Mutations in a minibinder against the type III secretion chaperone SycN

The target was SycN from Lampropedia aestuarii.

Target sequence: MSLEQALTELGQNIQLEISPAQAAQGLQLRLDSQARLGIAAHETHVRVHISHPVQAYETSPLLLRALKQDTMASGDALIQHGWFEQDAQDWFVQAIQIPLEQINATRLLQAIDLLMSRFELLRAS

Starting binder sequence: MVRILLDKNGEVIKVIDDDDEDEDEEVEVLEKIETDNYVLVYLRIGDKNYGVLGSKKYPNEIIFQ

All structures and outcomes described here were computed, and none came from a binding measurement.

1. For Asn49Arg/Val52Ile, the computed result was weaker binding than for the starting design, which remained the baseline. Binder residue 49 lay against target Trp83 as either asparagine or arginine. Residue 52, on the same strand, grazed target His81 and Gly82 and, as isoleucine, also brushed Leu63. Binder Tyr38 gained a contact with target Asp70. These small additions did not explain the decline.

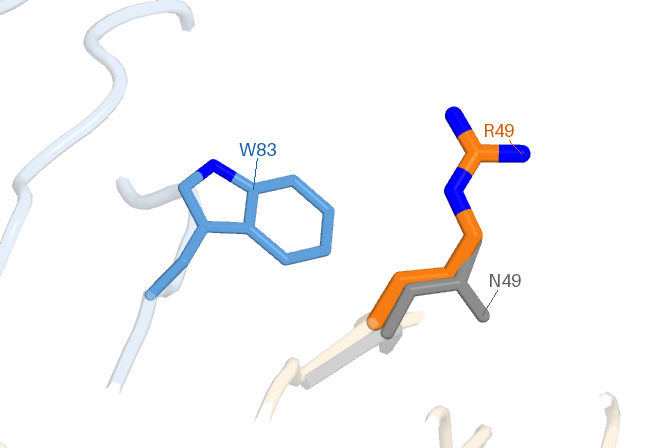
Asn49Arg beside target Trp83, with the old side chain in gray, the new one in orange and target residues in blue. Each close-up shows one of several predicted models, with close polar atoms joined by dashes; the text goes by what most predictions agree on, which may be fewer bonds.

2. Relative to the baseline, Tyr42Leu/Gly51Glu made the predicted interaction far weaker, and the variant could not be placed reliably on the target. Binder Tyr42 had hydrogen-bonded to target Ser60 and rested against Leu63 and Trp83, while Gly51 had formed a backbone hydrogen bond with Trp83. Leucine lacks the hydroxyl of tyrosine, and glutamate probably brought both bulk and charge into a close, nonpolar space. Neither effect was tested alone.

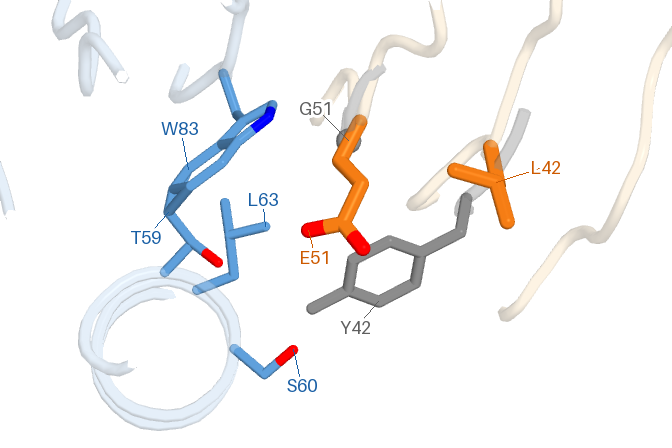
Tyr42Leu and Gly51Glu with target Ser60, Leu63 and Trp83.

3. Arg3Met/Ile33Arg sharply lowered the predicted affinity and left the binding mode uncertain. In the baseline, binder Arg3 touched target His42, and Ile33 lay against Leu67 on a target helix. A leucine offers nothing to compensate a guanidinium charge, so Arg33 was a plausible cause, although the change at position 3 may have contributed.

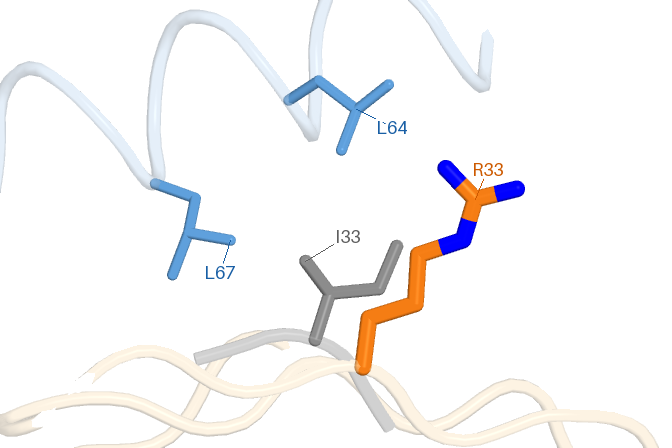
Ile33Arg near target Leu64 and Leu67.

4. Swapping in Glu61Leu/Phe64Trp was predicted to give a much weaker binder, and no dependable complex emerged. Both positions lay on the binder's last strand. Glu61 had hydrogen-bonded to target His42 and, through a backbone bond, to Gln80. Phe64 had nestled among target Gly82, Trp83, Phe84 and Val93. The larger indole may have fitted this site poorly, while leucine removed a polar group from beside the histidine.

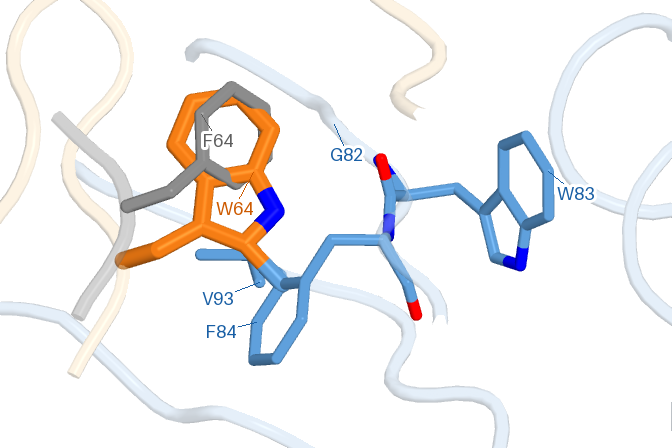
Phe64Trp among target Gly82, Trp83, Phe84 and Val93.

5. The calculation for Thr35Ser/Glu61Ile/Phe64Ile gave far weaker binding, again without a trustworthy arrangement of the two chains. Binder Thr35 had touched target Leu67 from a loop, and serine differed from it by only a methyl group. The other mutations were more drastic: position 61 became nonpolar, and position 64 lost the flat ring that had covered target Gly82 and its neighbors. They seemed the likelier causes.

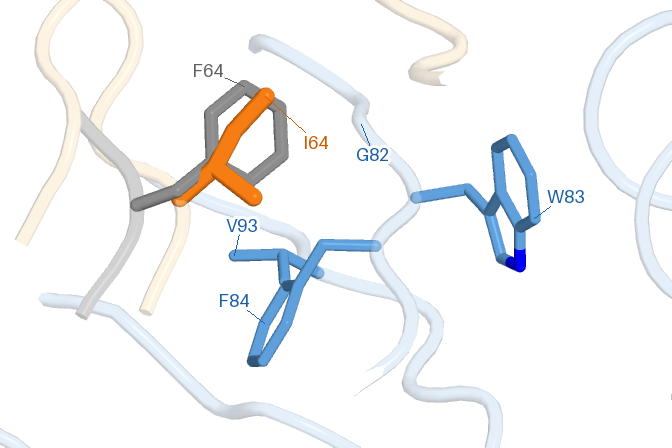
Phe64Ile with target Gly82, Trp83, Phe84 and Val93.

6. Compared with the baseline, Val52Leu/Glu61Val greatly weakened the modelled interaction, leaving no well-defined complex. Binder Val52 had only skimmed target His81 and Gly82, whereas Glu61 had made hydrogen bonds with His42 and Gln80. Leucine, isoleucine and valine at position 61 had now all accompanied large losses, which suggested that the site preferred a polar side chain. Each had come with other mutations, however, and Leu52 might have disturbed the binder's own core.

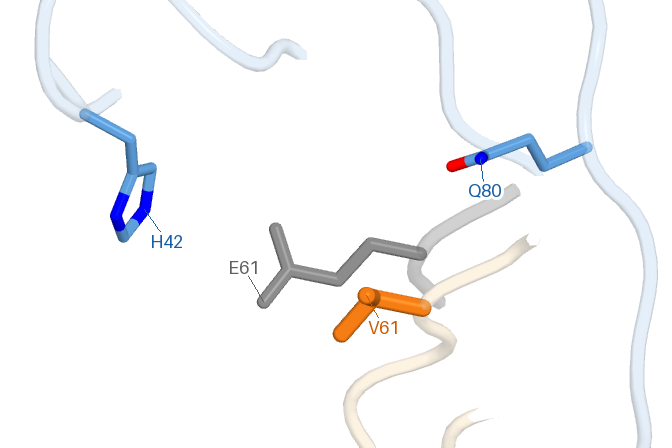
Glu61Val near target His42 and Gln80.

7. Gly51Met/Leu53Lys took the predicted affinity far below the baseline, and the binder's position could not be established. Binder Gly51 and Leu53 had paired with a target strand through backbone hydrogen bonds to Trp83 and His81, respectively. The Leu53 side chain had also met target Ala66, Leu67 and His81. Methionine may have crowded the paired strands, and lysine would have put a charge against a largely hydrophobic patch.

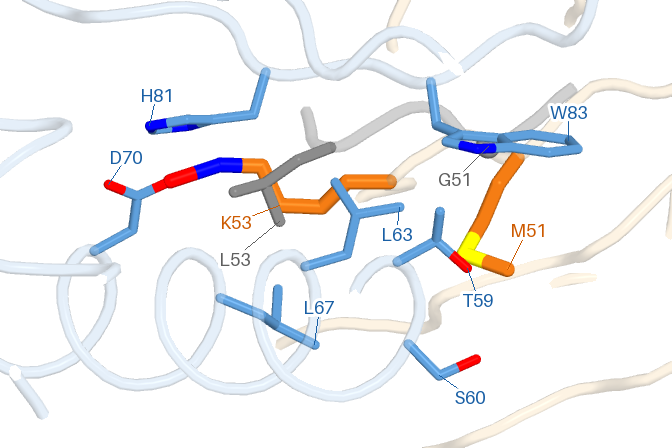
Gly51Met and Leu53Lys with target Leu63, Leu67, His81 and Trp83.

8. Introducing Thr35Ser/Tyr38Lys gave a stronger predicted binder, and this variant became the baseline. Binder Ser35 kept the contact with target Leu67 and added a hydrogen bond to its backbone. Lys38 gave up the tyrosine's contact with target Thr71, lay along Leu67 and hydrogen-bonded to the backbone of Ala66. Carbonyl groups near the end of a helix often lack partners, so supplying donors there probably helped. Elsewhere, binder Glu61 gained a salt bridge with target Arg47, while binder Ile63 lost a backbone hydrogen bond to that residue.

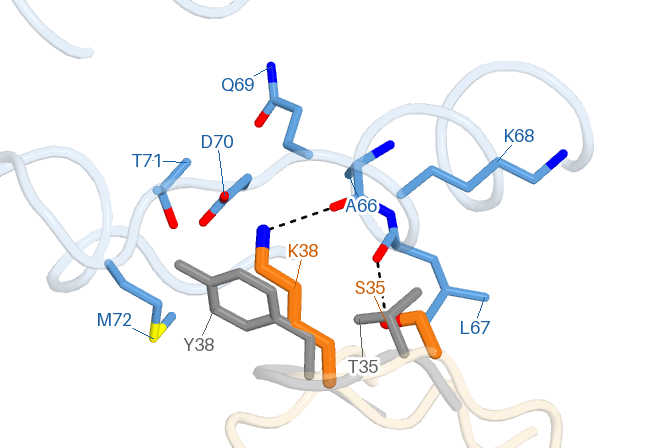
Thr35Ser and Tyr38Lys with target Ala66, Leu67, Gln69 and Thr71.

9. Tighter binding was computed for Val39Ile/Asn49Lys, and both mutations were carried forward. Binder residue 39 remained only marginally in touch with target Leu67, and Lys49 lay against Trp83 as asparagine had. Binder Glu61 lost its salt bridge with target Arg47, and Ile62 lost a contact with Gln80, so the contacts did not account for the gain. The methylene chain of lysine can lie favorably on an indole, but arginine can do the same and had been part of the weaker variant 1.

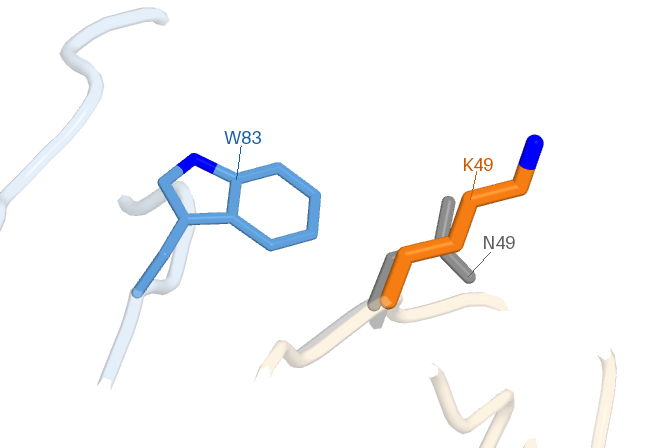
Asn49Lys beside target Trp83.

10. Relative to that baseline, Gly51Ala/Ile62Phe strengthened the predicted interaction and was retained. Binder Ala51 preserved the backbone hydrogen bond with target Trp83 and added a methyl contact with it, plausibly filling a small gap. Alanine also restricts a backbone more than glycine does. Phe62 only brushed target Gln80 and His81, whereas isoleucine had sat firmly against His81. Binder Arg3 gained a salt bridge with target Glu43, Tyr42 lost its links to target Ser60 and Trp83, and Gln65 lost a hydrogen bond to target His49. With so much rearranged, neither mutation could be credited alone.

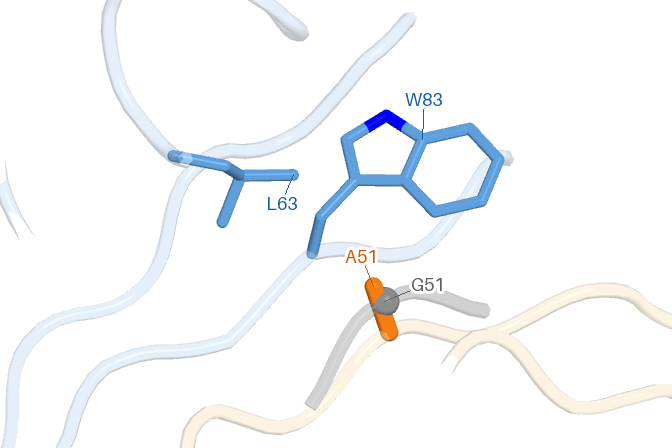
Gly51Ala with target Leu63 and Trp83.

11. Arg3Leu/Ala51Ile lowered the predicted affinity by a wide margin. Binder Leu3 could not keep the salt bridge with target Glu43 and merely grazed His42. Ile51 retained its interactions with target Trp83 and reached Leu63, but binder Tyr42 lost contact with that leucine, and Ile33 with target Leu64. The larger side chain may therefore have displaced its neighbors from the helix. A restored hydrogen bond between binder Glu61 and target His42 did not compensate.

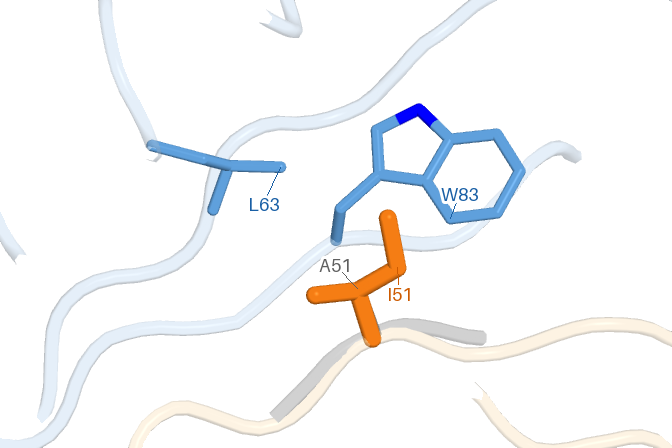
Ala51Ile with target Leu63 and Trp83.

12. Swapping in Asn37Tyr/Tyr50Phe left an about equally good predicted binder, so the baseline was kept. Binder residue 37, in a loop, stayed at the fringe of target Thr71. Phe50 lay against target Phe84 just as tyrosine had, which suggested that the ring provided this contact and the hydroxyl added little.

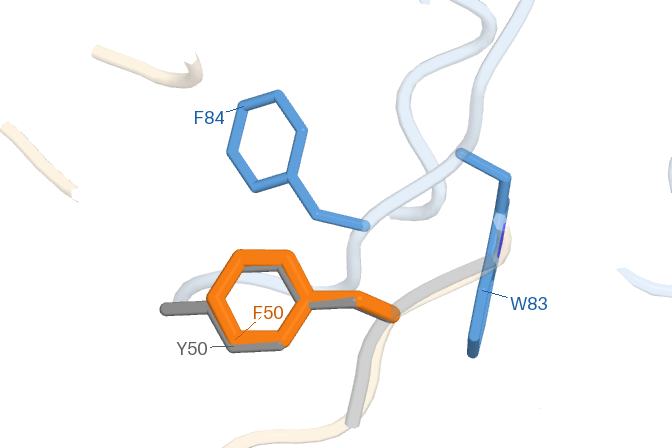
Tyr50Phe beside target Trp83 and Phe84.

13. For Asn60Thr/Glu61Lys/Gln65Asn, the computed binding was tighter, and the variant became the new baseline. Binder Thr60 came lightly into contact with target Gln80. Lys61 kept the backbone hydrogen bond with Gln80 and formed a salt bridge with target Glu43, which binder Arg3 relinquished. Asn65 retained the glutamine's contact with target His49 and added hydrogen bonds to His49 and Arg47. Binder Phe62 also settled against target His81, Gly82 and Val93. The gain probably reflected a better fit of this whole segment, and it showed that position 61 did not require an acid.

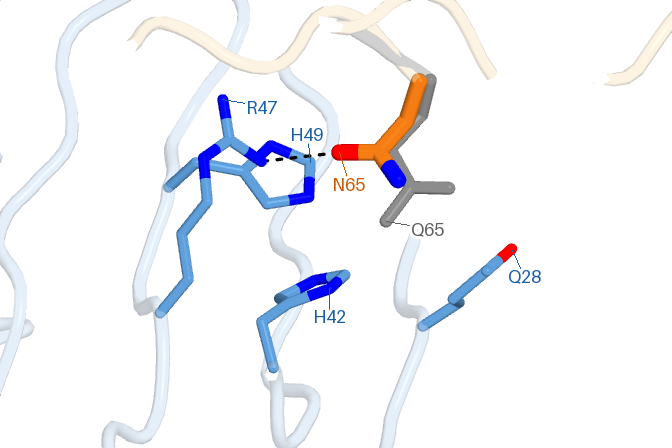
Gln65Asn with target His42, Arg47 and His49.

14. Against the new baseline, Ala51Ile/Phe62Asn made the predicted interaction far weaker, and no credible docking was found. Binder Phe62 had covered target Gln80, His81, Gly82 and Val93, a surface that a small polar amide was unlikely to span. Isoleucine again replaced the methyl group beside target Trp83. Its presence in two large losses cast suspicion on it, although both variants carried a second mutation.

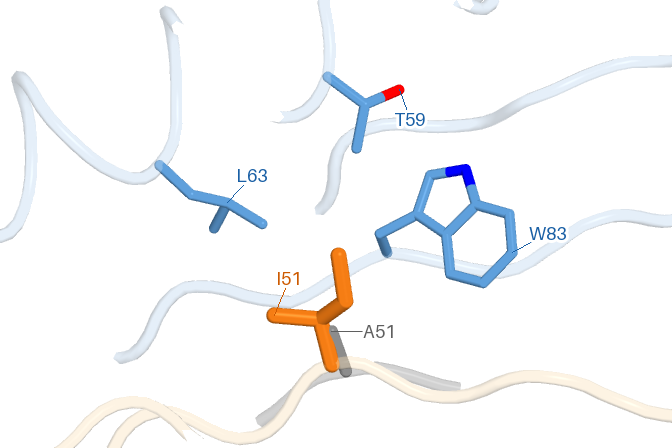
Ala51Ile near target Thr59, Leu63 and Trp83.

15. Ala51Val/Phe64Tyr lowered the predicted affinity. Binder Tyr64 kept the phenylalanine's contacts with target Gly82, Trp83, Phe84 and Val93 and added a hydrogen bond to the Trp83 backbone. Val51 held on to Trp83 and reached target Leu63, while binder Tyr42 lost that leucine, as in variant 11. The new hydrogen bond thus brought no net benefit, perhaps because of crowding at position 51 or the cost of removing water from the hydroxyl.

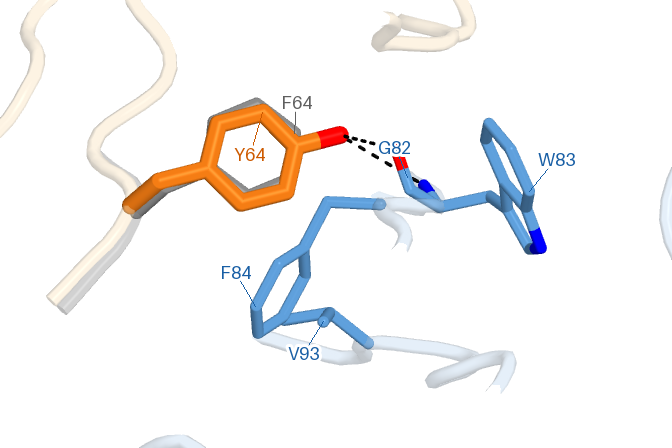
Phe64Tyr among target Gly82, Trp83, Phe84 and Val93.

16. With Ile33Tyr/Tyr42Ile, the binder was predicted to be about as good as the baseline, which stayed in place. Binder Ile33 had touched target Leu64 and Leu67, but tyrosine only skimmed Leu67. Ile42 made no persistent target contact, and binder Ala51 took up contact with target Leu63 in place of Tyr42. These two positions evidently had some latitude. Losing the contact between Tyr42 and Leu63 was therefore unlikely to be the whole explanation for variants 11 and 15.

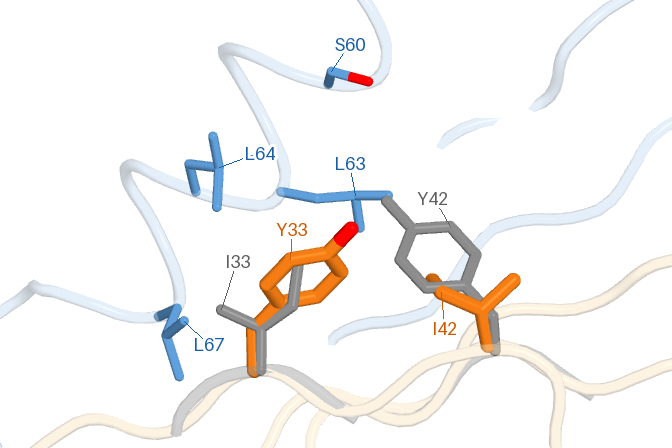
Ile33Tyr and Tyr42Ile with target Leu63, Leu64 and Leu67.

17. Weaker binding was computed for Ala51Phe/Asn65Tyr. Binder Phe51 kept the backbone bond and touched target Leu63 and Trp83, but three binder residues lost partners: Ile33 left target Leu64, Tyr42 left Leu63, and Lys49 left Trp83. Tyr65 lay against target His42, Arg47 and His49 and hydrogen-bonded to His42, at the expense of the asparagine's bonds to Arg47 and His49. Either exchange could have been costly. Size at position 51 was not a sufficient guide, since this variant lost less than those containing the smaller isoleucine.

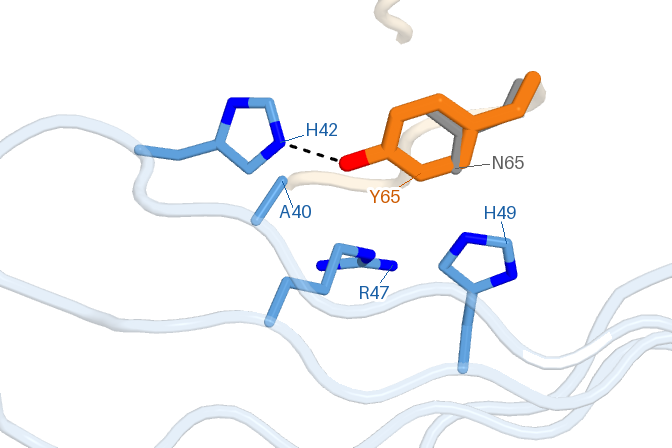
Asn65Tyr with target His42, Arg47 and His49.

18. Relative to the baseline, Ile39Phe/Leu53Val made the predicted interaction neither appreciably stronger nor weaker, and it was not adopted. Binder residue 39 still only grazed target Leu67. Val53 no longer reached Leu67 but kept its contacts with target Ala66 and His81, including the backbone hydrogen bond to His81. Binder Lys49 gained a backbone hydrogen bond with target Glu85, which may have offset the lost contact.

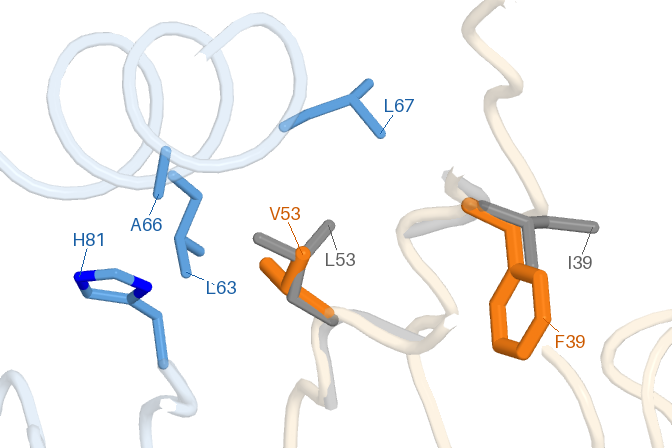
Ile39Phe and Leu53Val with target Ala66, Leu67 and His81.

The best design was variant 13, which was predicted to bind far better than the starting design and had a confidently modelled interface. It carried Thr35Ser/Tyr38Lys/Val39Ile/Asn49Lys/Gly51Ala/Asn60Thr/Glu61Lys/Ile62Phe/Gln65Asn.

Final binder sequence: MVRILLDKNGEVIKVIDDDDEDEDEEVEVLEKIESDNKILVYLRIGDKKYAVLGSKKYPTKFIFN

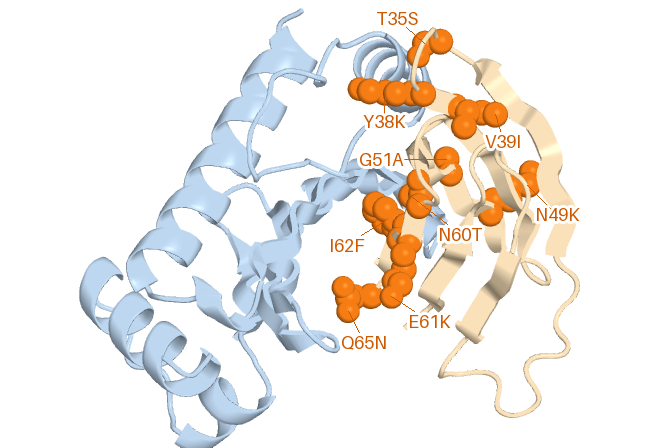
The final complex, with the target in pale blue, the binder in pale orange and the side chains that differ from the start as orange spheres.

The predictions favored a binder that paired a strand with target His81 and Trp83 through the backbones of residues 53 and 51. Alanine suited position 51, and every variant with a larger residue there fared worse, though always alongside another mutation. Around this pairing, the favored binder side chains were phenylalanines at 62 and 64 over target Gly82 and Val93, an aromatic ring at 50 against Phe84, and lysine at 49 along Trp83.

On the target helix bearing Leu63, Ala66 and Leu67, the predictions favored hydrophobic binder residues at 33, 40, 42 and 53, with some freedom of shape at 33, 42 and 53. Polar groups were favored at the margins: binder Ser35 and Lys38 hydrogen-bonded to the target backbone at the helix end, Lys61 paired with target Glu43, and Asn65 bonded to target Arg47 and His49.

The mutations to avoid, as far as combined changes allowed a judgment, were charges at binder positions 33, 51 and 53, anything larger than alanine at 51, aliphatic residues at 61, a small polar residue at 62, and replacements for Phe64.